Edits to a minibinder against an NlpC/P60 domain-containing protein

The target is an NlpC/P60 domain-containing protein from Ligilactobacillus equi.

Target sequence: MDTASLLAYAQNFIGTPYQWGGSTPAGFDCSGFTQYVFSHFGKNIGRTTYQQQYAGTRISVDQAQPGDLLFWGDSPYHVAIYLGNGQYISAPTYGQTVSIQSMAYYYPSFAVRVN

Starting binder sequence: QIKERVSMQKISEVLVGEPPHVVARFMNLLDQVSEDGELEYSDFLKVKKEKYSEFPKLFDKVEELFKQQ

Predicted complex (target, then binder):
Amino acid sequence: MDTASLLAYAQNFIGTPYQWGGSTPAGFDCSGFTQYVFSHFGKNIGRTTYQQQYAGTRISVDQAQPGDLLFWGDSPYHVAIYLGNGQYISAPTYGQTVSIQSMAYYYPSFAVRVN
Amino acid sequence: QIKERVSMQKISEVLVGEPPHVVARFMNLLDQVSEDGELEYSDFLKVKKEKYSEFPKLFDKVEELFKQQ
């Protein structure tokens, strides 16, 4: 899997509205967005944030690399794709759109490197 | 007079104008106890009891929505 291509693909969806239960470009929730992006590259990470935490190797946030999944909560409730340099892309919440955000404002709990 | 449940979409509407990164943290906190995109007042109060000091303005705004001010 080419990380640069995955990150470029994810960024094509900037502006897509957050939609609860959404897993298509018509609207995404957080895990629907990550699922959609990774499935394009042949990676089946699961539908829910809880399932996606098991899609690879757990890594501490300070060792995360571009393309890793980032999770919030020990029983995770939110997921994003790390872009590097303290930035991530996600479908953030109701009333917002897929966008790039900074870990400085919302620090994740752990990361997962997808196998 | 008190609504027993409110949609998460409606909650997001009353928070328009607040800093987006603060709204996202707050909404994700509430979404942990929501069901099917809706939040019950009893679950809202449980989260408020634990986290009010972190988001006092936002909790106040959302509580007004439940109470139909």
């Amino acid at each position: 899997m080419d990380t640069a291509s995955l990150l470029a693909y994810a960024q094509n969806f900037i502006g897509t509205p957050y939609q609860w239960g959404g897993s298509t470009p018509a609207g995404f929730d957080c895990s629907g967005f990550t699922q959609y992006v990774f499935s394009h590259f042949g990676k089946n990470i699961g539908r829910t944030t809880y399932q996606q935490q098991y899609a690879g190797t757990r890594i501490s946030v300070d060792q995360a690399q571009p393309g890793d999944l980032l999770f919030w909560g020990d029983s995770p409730y939110h997921v994003a794709i790390y872009l590097g340099n303290g930035q991530y892309i996600s479908a953030p919440t109701y009333g917002q759109t897929v966008s790039i955000q900074s870990m400085a404002y919302y620090y994740p709990s752990f990361a997962v490197r997808v196998n | 007079q008190i609504k027993e449940r409110v949609s998460m979409q409606k909650i997001s509407e009353v928070l328009v104008g607040e800093p987006p990164h603060v709204v996202a943290r707050f909404m994700n906190l509430l979404d942990q106890v929501s069901e099917d995109g809706e939040l019950e007042y009893s679950d809202f109060l449980k989260v408020k009891k634990e986290k009010y000091s972190e988001f006092p303005k936002l909790f106040d705004k959302v509580e007004e929505l439940f109470k139909q001010q």

All structures and binding effects described here are computed, and none is measured.

The first mutant changes binder glycine 37 to methionine. Gly37 sits in a loop, grazing target Trp20 and Tyr94. The edit is predicted to impair binding severely. No reliable pose emerges, perhaps because the loop needs glycine's flexibility or lacks room for a long side chain. The starting design remains the running best.

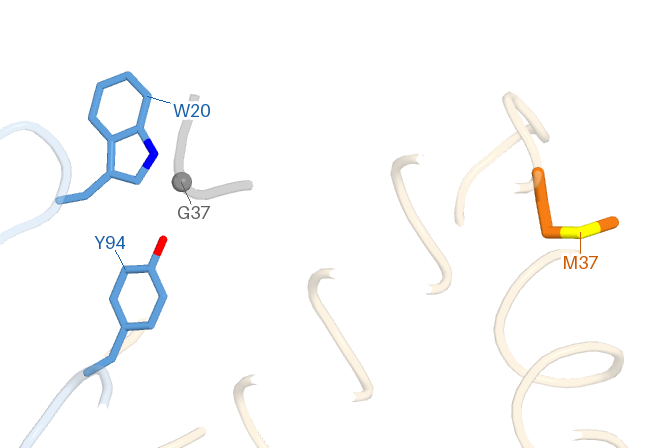
Glycine 37 to methionine, overlaid on the earlier pose near target Trp20 and Tyr94, with the old side chain gray, the new one orange and target residues blue. Throughout, dashed lines are the polar contacts of just the one model drawn; the description keeps to bonds found in a majority of the models.

In the binder's second helix, alanine 24 to glutamine replaces a residue that only brushes target Pro92, Thr93 and Gln96. Computed binding goes up, and this mutant becomes the running best. Gln24 hydrogen bonds to target His78 and Gln101 and packs against Pro92, Thr93 and Tyr106. It probably fills space that alanine leaves empty.

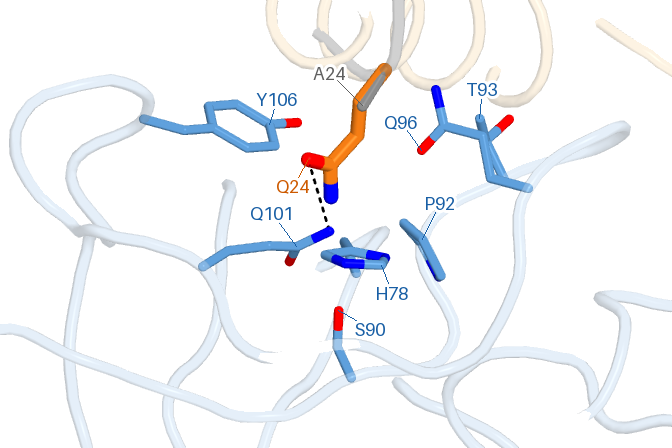
Alanine 24 to glutamine, with target His78, Pro92, Thr93, Gln101 and Tyr106.

Next door, binder arginine 25 to valine alters a residue resting on target Tyr106. Computed binding is essentially unchanged, and the edit is not carried forward. Val25 rests on the same ring, suggesting that this contact needs some hydrocarbon surface more than a positive charge.

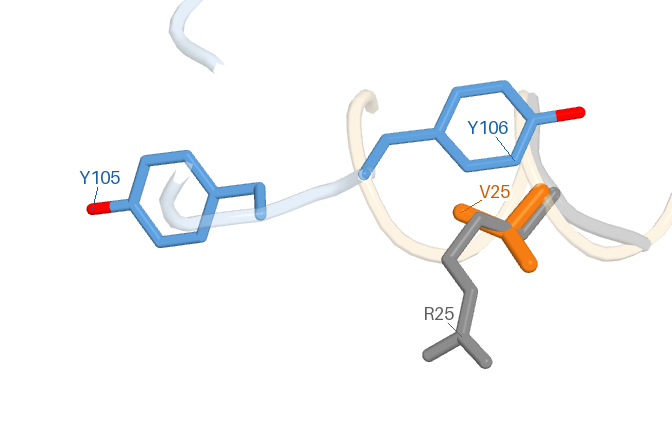
Arginine 25 to valine, with target Tyr105 and Tyr106.

Another mutant pairs serine 12 to isoleucine with arginine 25 to alanine. Ser12, in the binder's first helix, lies against target Tyr94, and Arg25 against target Tyr106. The pair is computed to be strongly unfavorable and is dropped. Both new residues keep those partners, so the contacts do not explain the loss, and either edit could be responsible.

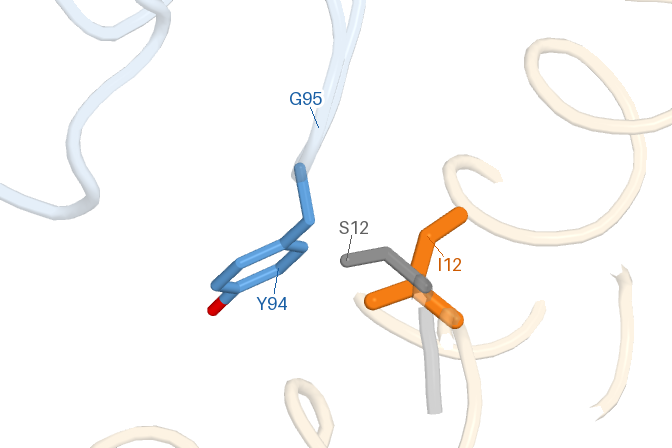
Serine 12 to isoleucine, with target Tyr94 and Gly95.

Proline 20 to serine falls at the start of the binder's second helix, where the backbone hydrogen bonds to target Gln96. The edit is predicted to be tolerated, with no real gain, and Pro20 stays. Serine keeps the bond, as is reasonable for a contact made by the main chain.

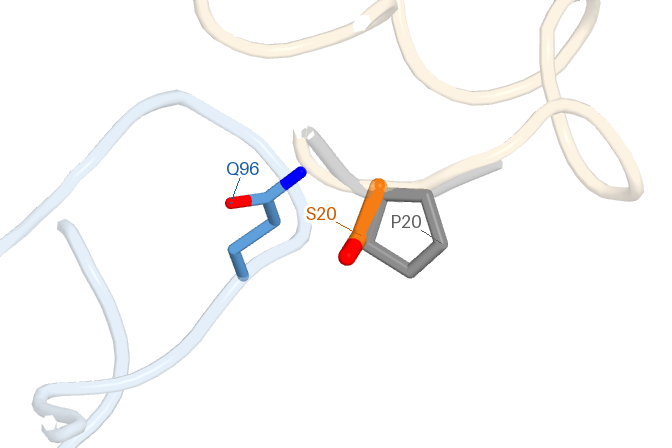
Proline 20 to serine, with target Gln96.

Farther along that helix, binder glutamine 32 to tyrosine replaces a side chain leaning on target Tyr77. Computed binding goes down sharply, so Gln32 is retained. Tyr32 still touches Tyr77, and the contacts give no clear cause. Offering an aromatic partner to this ring is apparently not enough.

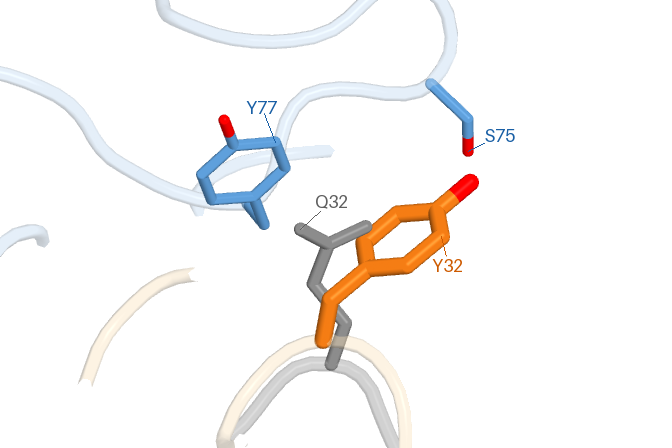
Glutamine 32 to tyrosine, with target Ser75 and Tyr77.

Methionine 8 to isoleucine comes together with glutamine 24 to lysine. Met8, in the binder's first helix, packs against target Tyr94, while binder Gln24 bonds to target His78 and Gln101. The combination is predicted to be very damaging and is discarded. The model cannot place this binder with confidence. A branched residue may fit poorly at 8, or a charge may be costly to bury at 24, but the effects cannot be separated.

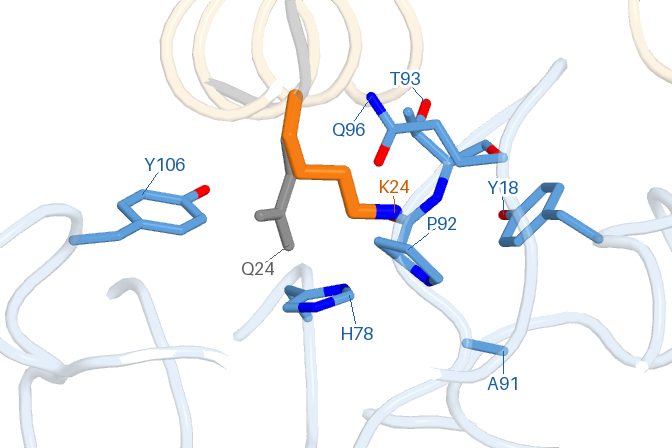
Glutamine 24 to lysine, overlaid on the earlier pose, with target His78, Pro92, Thr93 and Tyr106.

Two edits in the binder's second helix follow, valine 23 to tyrosine and methionine 27 to glutamine. Val23 has only a glancing contact with target Gln96, whereas Met27 lies on target Thr93 and Tyr94. Computed binding goes down steeply, and neither edit is kept. With no trustworthy pose, crowding at 23 and the loss of nonpolar packing at 27 both remain possible causes.

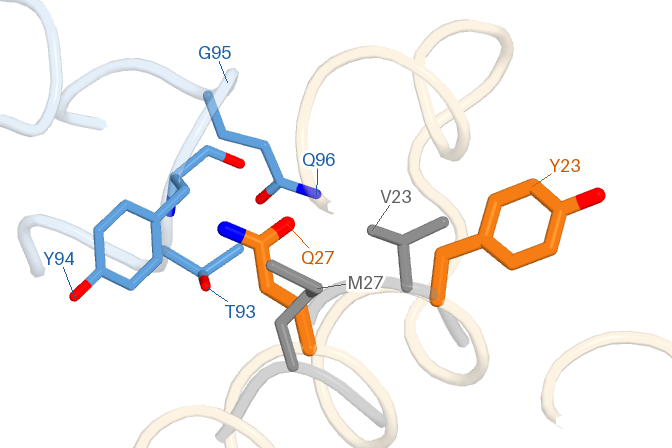
Valine 23 to tyrosine and methionine 27 to glutamine, overlaid on the earlier pose, with target Thr93, Tyr94 and Gln96.

Methionine 27 to lysine is combined with asparagine 28 to proline. Beside binder Met27 and its contacts with target Thr93 and Tyr94, binder Asn28 touches target Tyr77 and Tyr106 and hydrogen bonds to the latter. This mutant is predicted to impair binding greatly and is set aside. Its pose is uncertain. Proline tends to disrupt a helix and lysine adds charge to a packed site, so either might suffice.

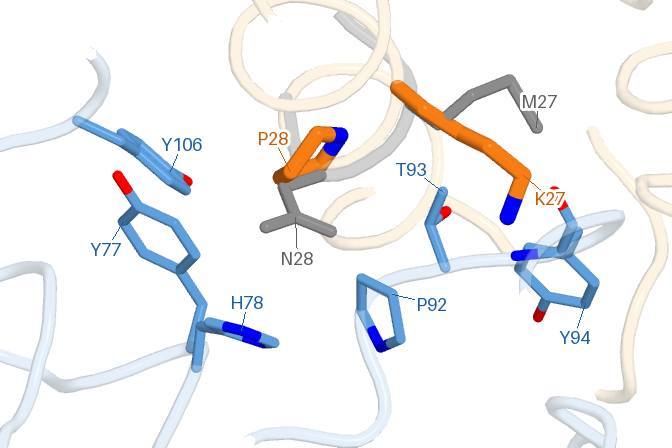
Methionine 27 to lysine and asparagine 28 to proline, overlaid on the earlier pose, with target Tyr77, Thr93, Tyr94 and Tyr106.

Binder glutamine 32 to serine shortens the residue lying against target Tyr77. The edit is computed to be unfavorable and is not adopted. Ser32 still reaches Tyr77 and binder Asn28 gains contact with target His78, but binder Asp31 stops packing against target Tyr94. Since both a smaller and a larger residue fare worse, glutamine's particular shape may help seat the helix.

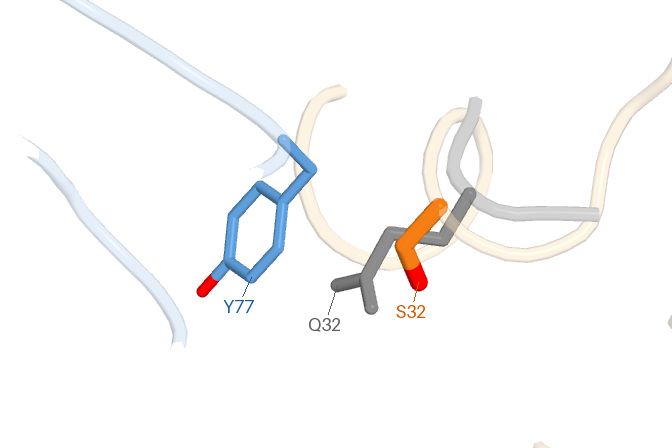
Glutamine 32 to serine, with target Tyr77.

Methionine 8 to lysine and methionine 27 to glutamine alter both binder methionines that touch target Tyr94, the second of which also touches Thr93. Together they are predicted to be highly damaging, and the running best stands. No dependable pose is found. Polar side chains plausibly make poorer cover for the tyrosine ring, though each edit's share is unknown.

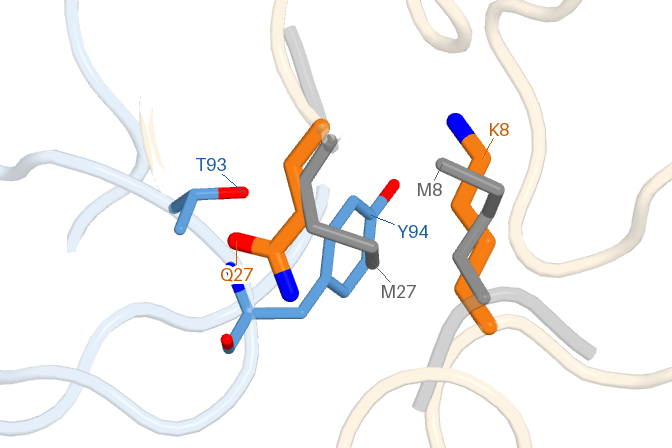
Methionine 8 to lysine and methionine 27 to glutamine, overlaid on the earlier pose, with target Thr93 and Tyr94.

Glutamine 24 to valine arrives with aspartate 36 to glutamine. Binder Gln24 bonds to target His78 and Gln101 and packs against Pro92, Thr93 and Tyr106, while Asp36, in the binder's loop, rests on target Trp20. The pair is predicted to improve binding, and both edits enter the running best. Val24 gives up the hydrogen bonds and the Thr93 contact but keeps Pro92 and Tyr106. Gln36 stays on Trp20, and binder Asn28 now touches target His78. Compact packing at 24 may substitute for the bonds, and a neutral amide may suit tryptophan better than an acid, but neither edit can be credited alone.

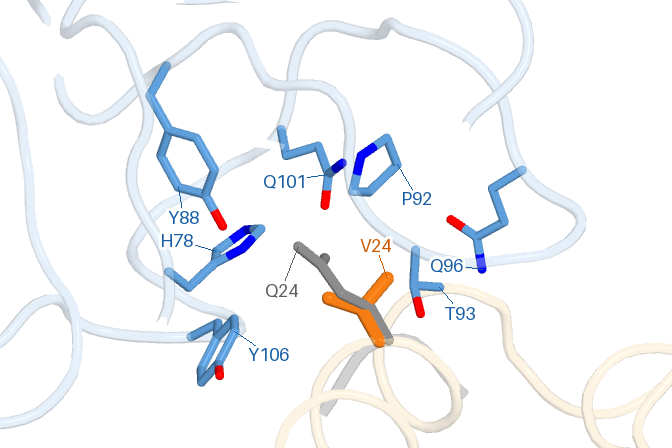
Glutamine 24 to valine, with target His78, Pro92, Thr93, Gln101 and Tyr106.

Binder serine 12 to glycine removes a small side chain set against target Tyr94. Computed binding goes down a long way, and Ser12 stays. Gly12 merely skims target Tyr94, Gly95 and Gln96, and the binder shifts. Binder His21 gains contact with target Tyr106, and Val24 with target His78 and Thr93. However, binder Pro20 loses its bond to target Gln96, and binder Asn28 loses both its bond to target Tyr106 and its His78 contact. Serine may act as a spacer that holds the pose, and glycine may also loosen the helix.

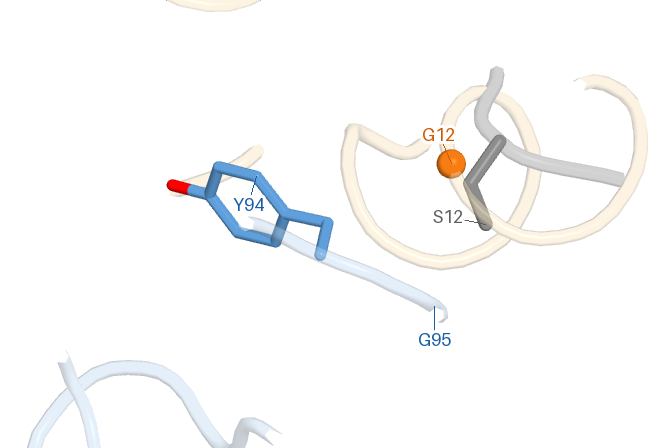
Serine 12 to glycine, with target Tyr94 and Gly95.

Binder valine 24 to threonine puts a hydroxyl into the side chain touching target Pro92 and Tyr106. The edit is computed to be neutral, so Val24 remains. The similarly shaped Thr24 keeps both contacts and adds a hydrogen bond to target Gln96. Filling this site seems to matter more than forming an extra bond.

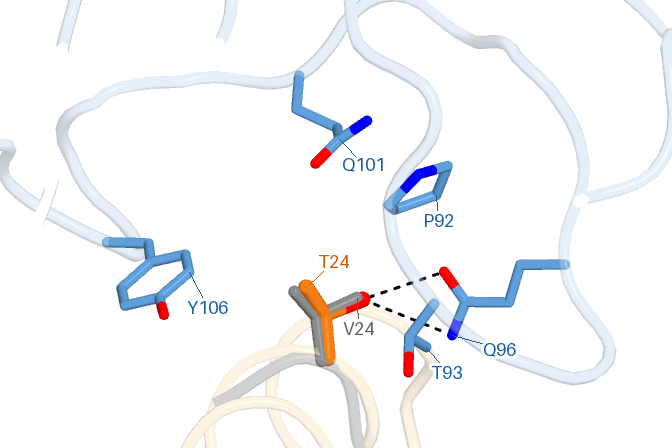
Valine 24 to threonine, with target Pro92, Gln96 and Tyr106.

Arginine 25 to alanine is paired with glutamine 32 to glutamate, at binder positions that lie on target Tyr106 and Tyr77, respectively. The mutant is computed to be very unfavorable and is dropped. Both contacts persist, leaving the loss unexplained. Alanine may cover too little of its ring, or glutamate's charge may sit badly beside Tyr77.

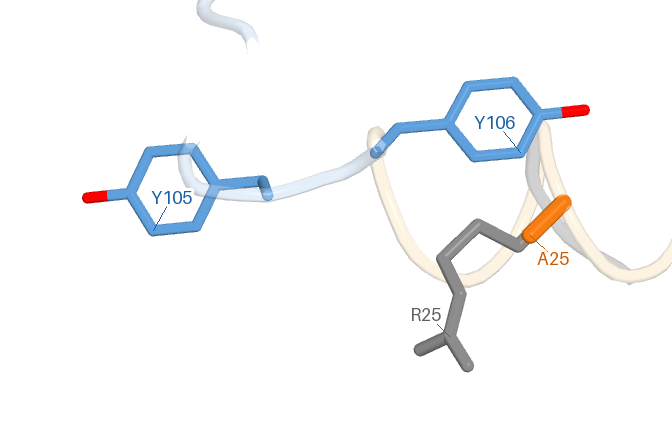
Arginine 25 to alanine, with target Tyr105 and Tyr106.

In the binder's first helix, methionine 8 to valine accompanies glutamine 9 to methionine. Met8 packs against target Tyr94, and Gln9 lightly touches Tyr94 and Gly95. These edits are predicted to impair binding heavily and are left behind. Val8 still meets Tyr94, but Met9 makes no lasting contact, and binder Asp31 no longer packs against that ring. The fit around Tyr94 may be loosened by either edit.

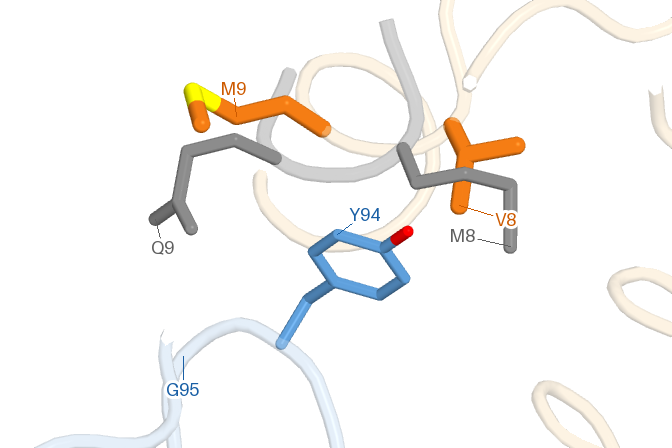
Methionine 8 to valine and glutamine 9 to methionine, with target Tyr94 and Gly95.

Histidine 21 to leucine changes the residue of the binder's second helix that lies against target Tyr105. Computed binding goes down markedly, so His21 is kept. Leu21 still touches Tyr105, and binder Val24 even gains contact with target Thr93. The contacts do not account for the drop, although histidine's flat, polar ring may suit this tyrosine better.

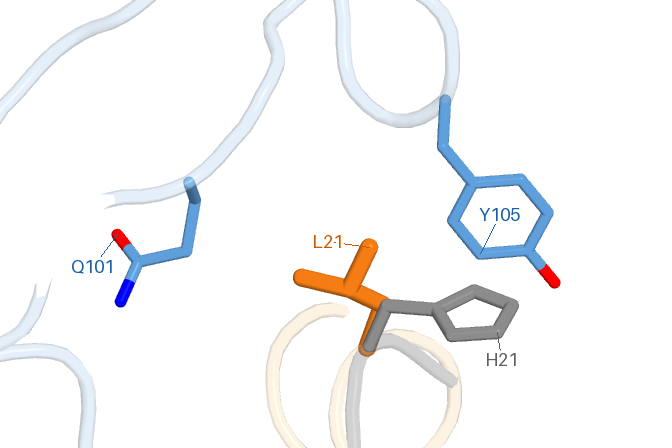
Histidine 21 to leucine, with target Gln101 and Tyr105.

The best design overall differs from the start by alanine 24 to valine, reached by way of glutamine, and aspartate 36 to glutamine. It is predicted to bind far better than the start, with a confidently modelled interface.

Final binder sequence: QIKERVSMQKISEVLVGEPPHVVVRFMNLLDQVSEQGELEYSDFLKVKKEKYSEFPKLFDKVEELFKQQ

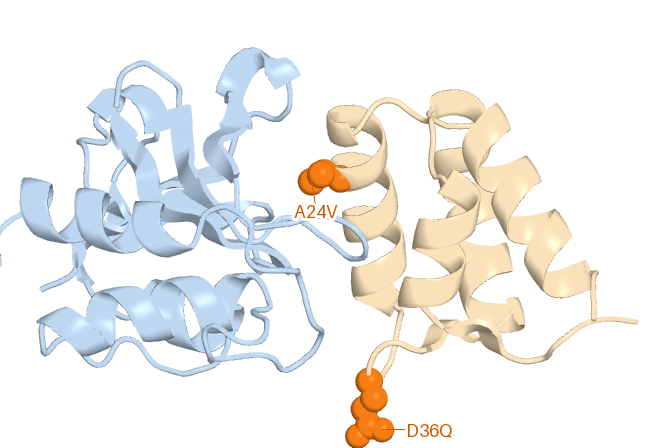
The final complex, with the target pale blue, the binder pale orange and the side chains that differ from the start as orange spheres.

The predictions favor a binder that fits closely against this target's aromatic side chains. Target Tyr94 is surrounded by binder Met8, Ser12, Met27 and the hydrogen-bonding Asp31. Keeping serine at 12 and long, nonpolar residues at 8 and 27 looks safest, although the methionines are only tested in double mutants. Against target Pro92 and Tyr106, binder position 24 favors an uncharged residue larger than alanine, such as glutamine, valine or threonine. Binder Asn28 links target Tyr77, His78 and Tyr106.

Elsewhere on the binder, the predictions favor histidine at 21 against target Tyr105 and glutamine at 32 against target Tyr77. Glutamine at 36 against target Trp20 is supported only alongside Val24. Position 25 accepts arginine or valine, and position 20, which bonds through its backbone, accepts proline or serine. The single edits to avoid are glycine at 12, leucine at 21, tyrosine or serine at 32, and methionine at 37. Alanine at 25, proline at 28 and lysine at 8, 24 or 27 are also suspect, though each appears only with a second edit.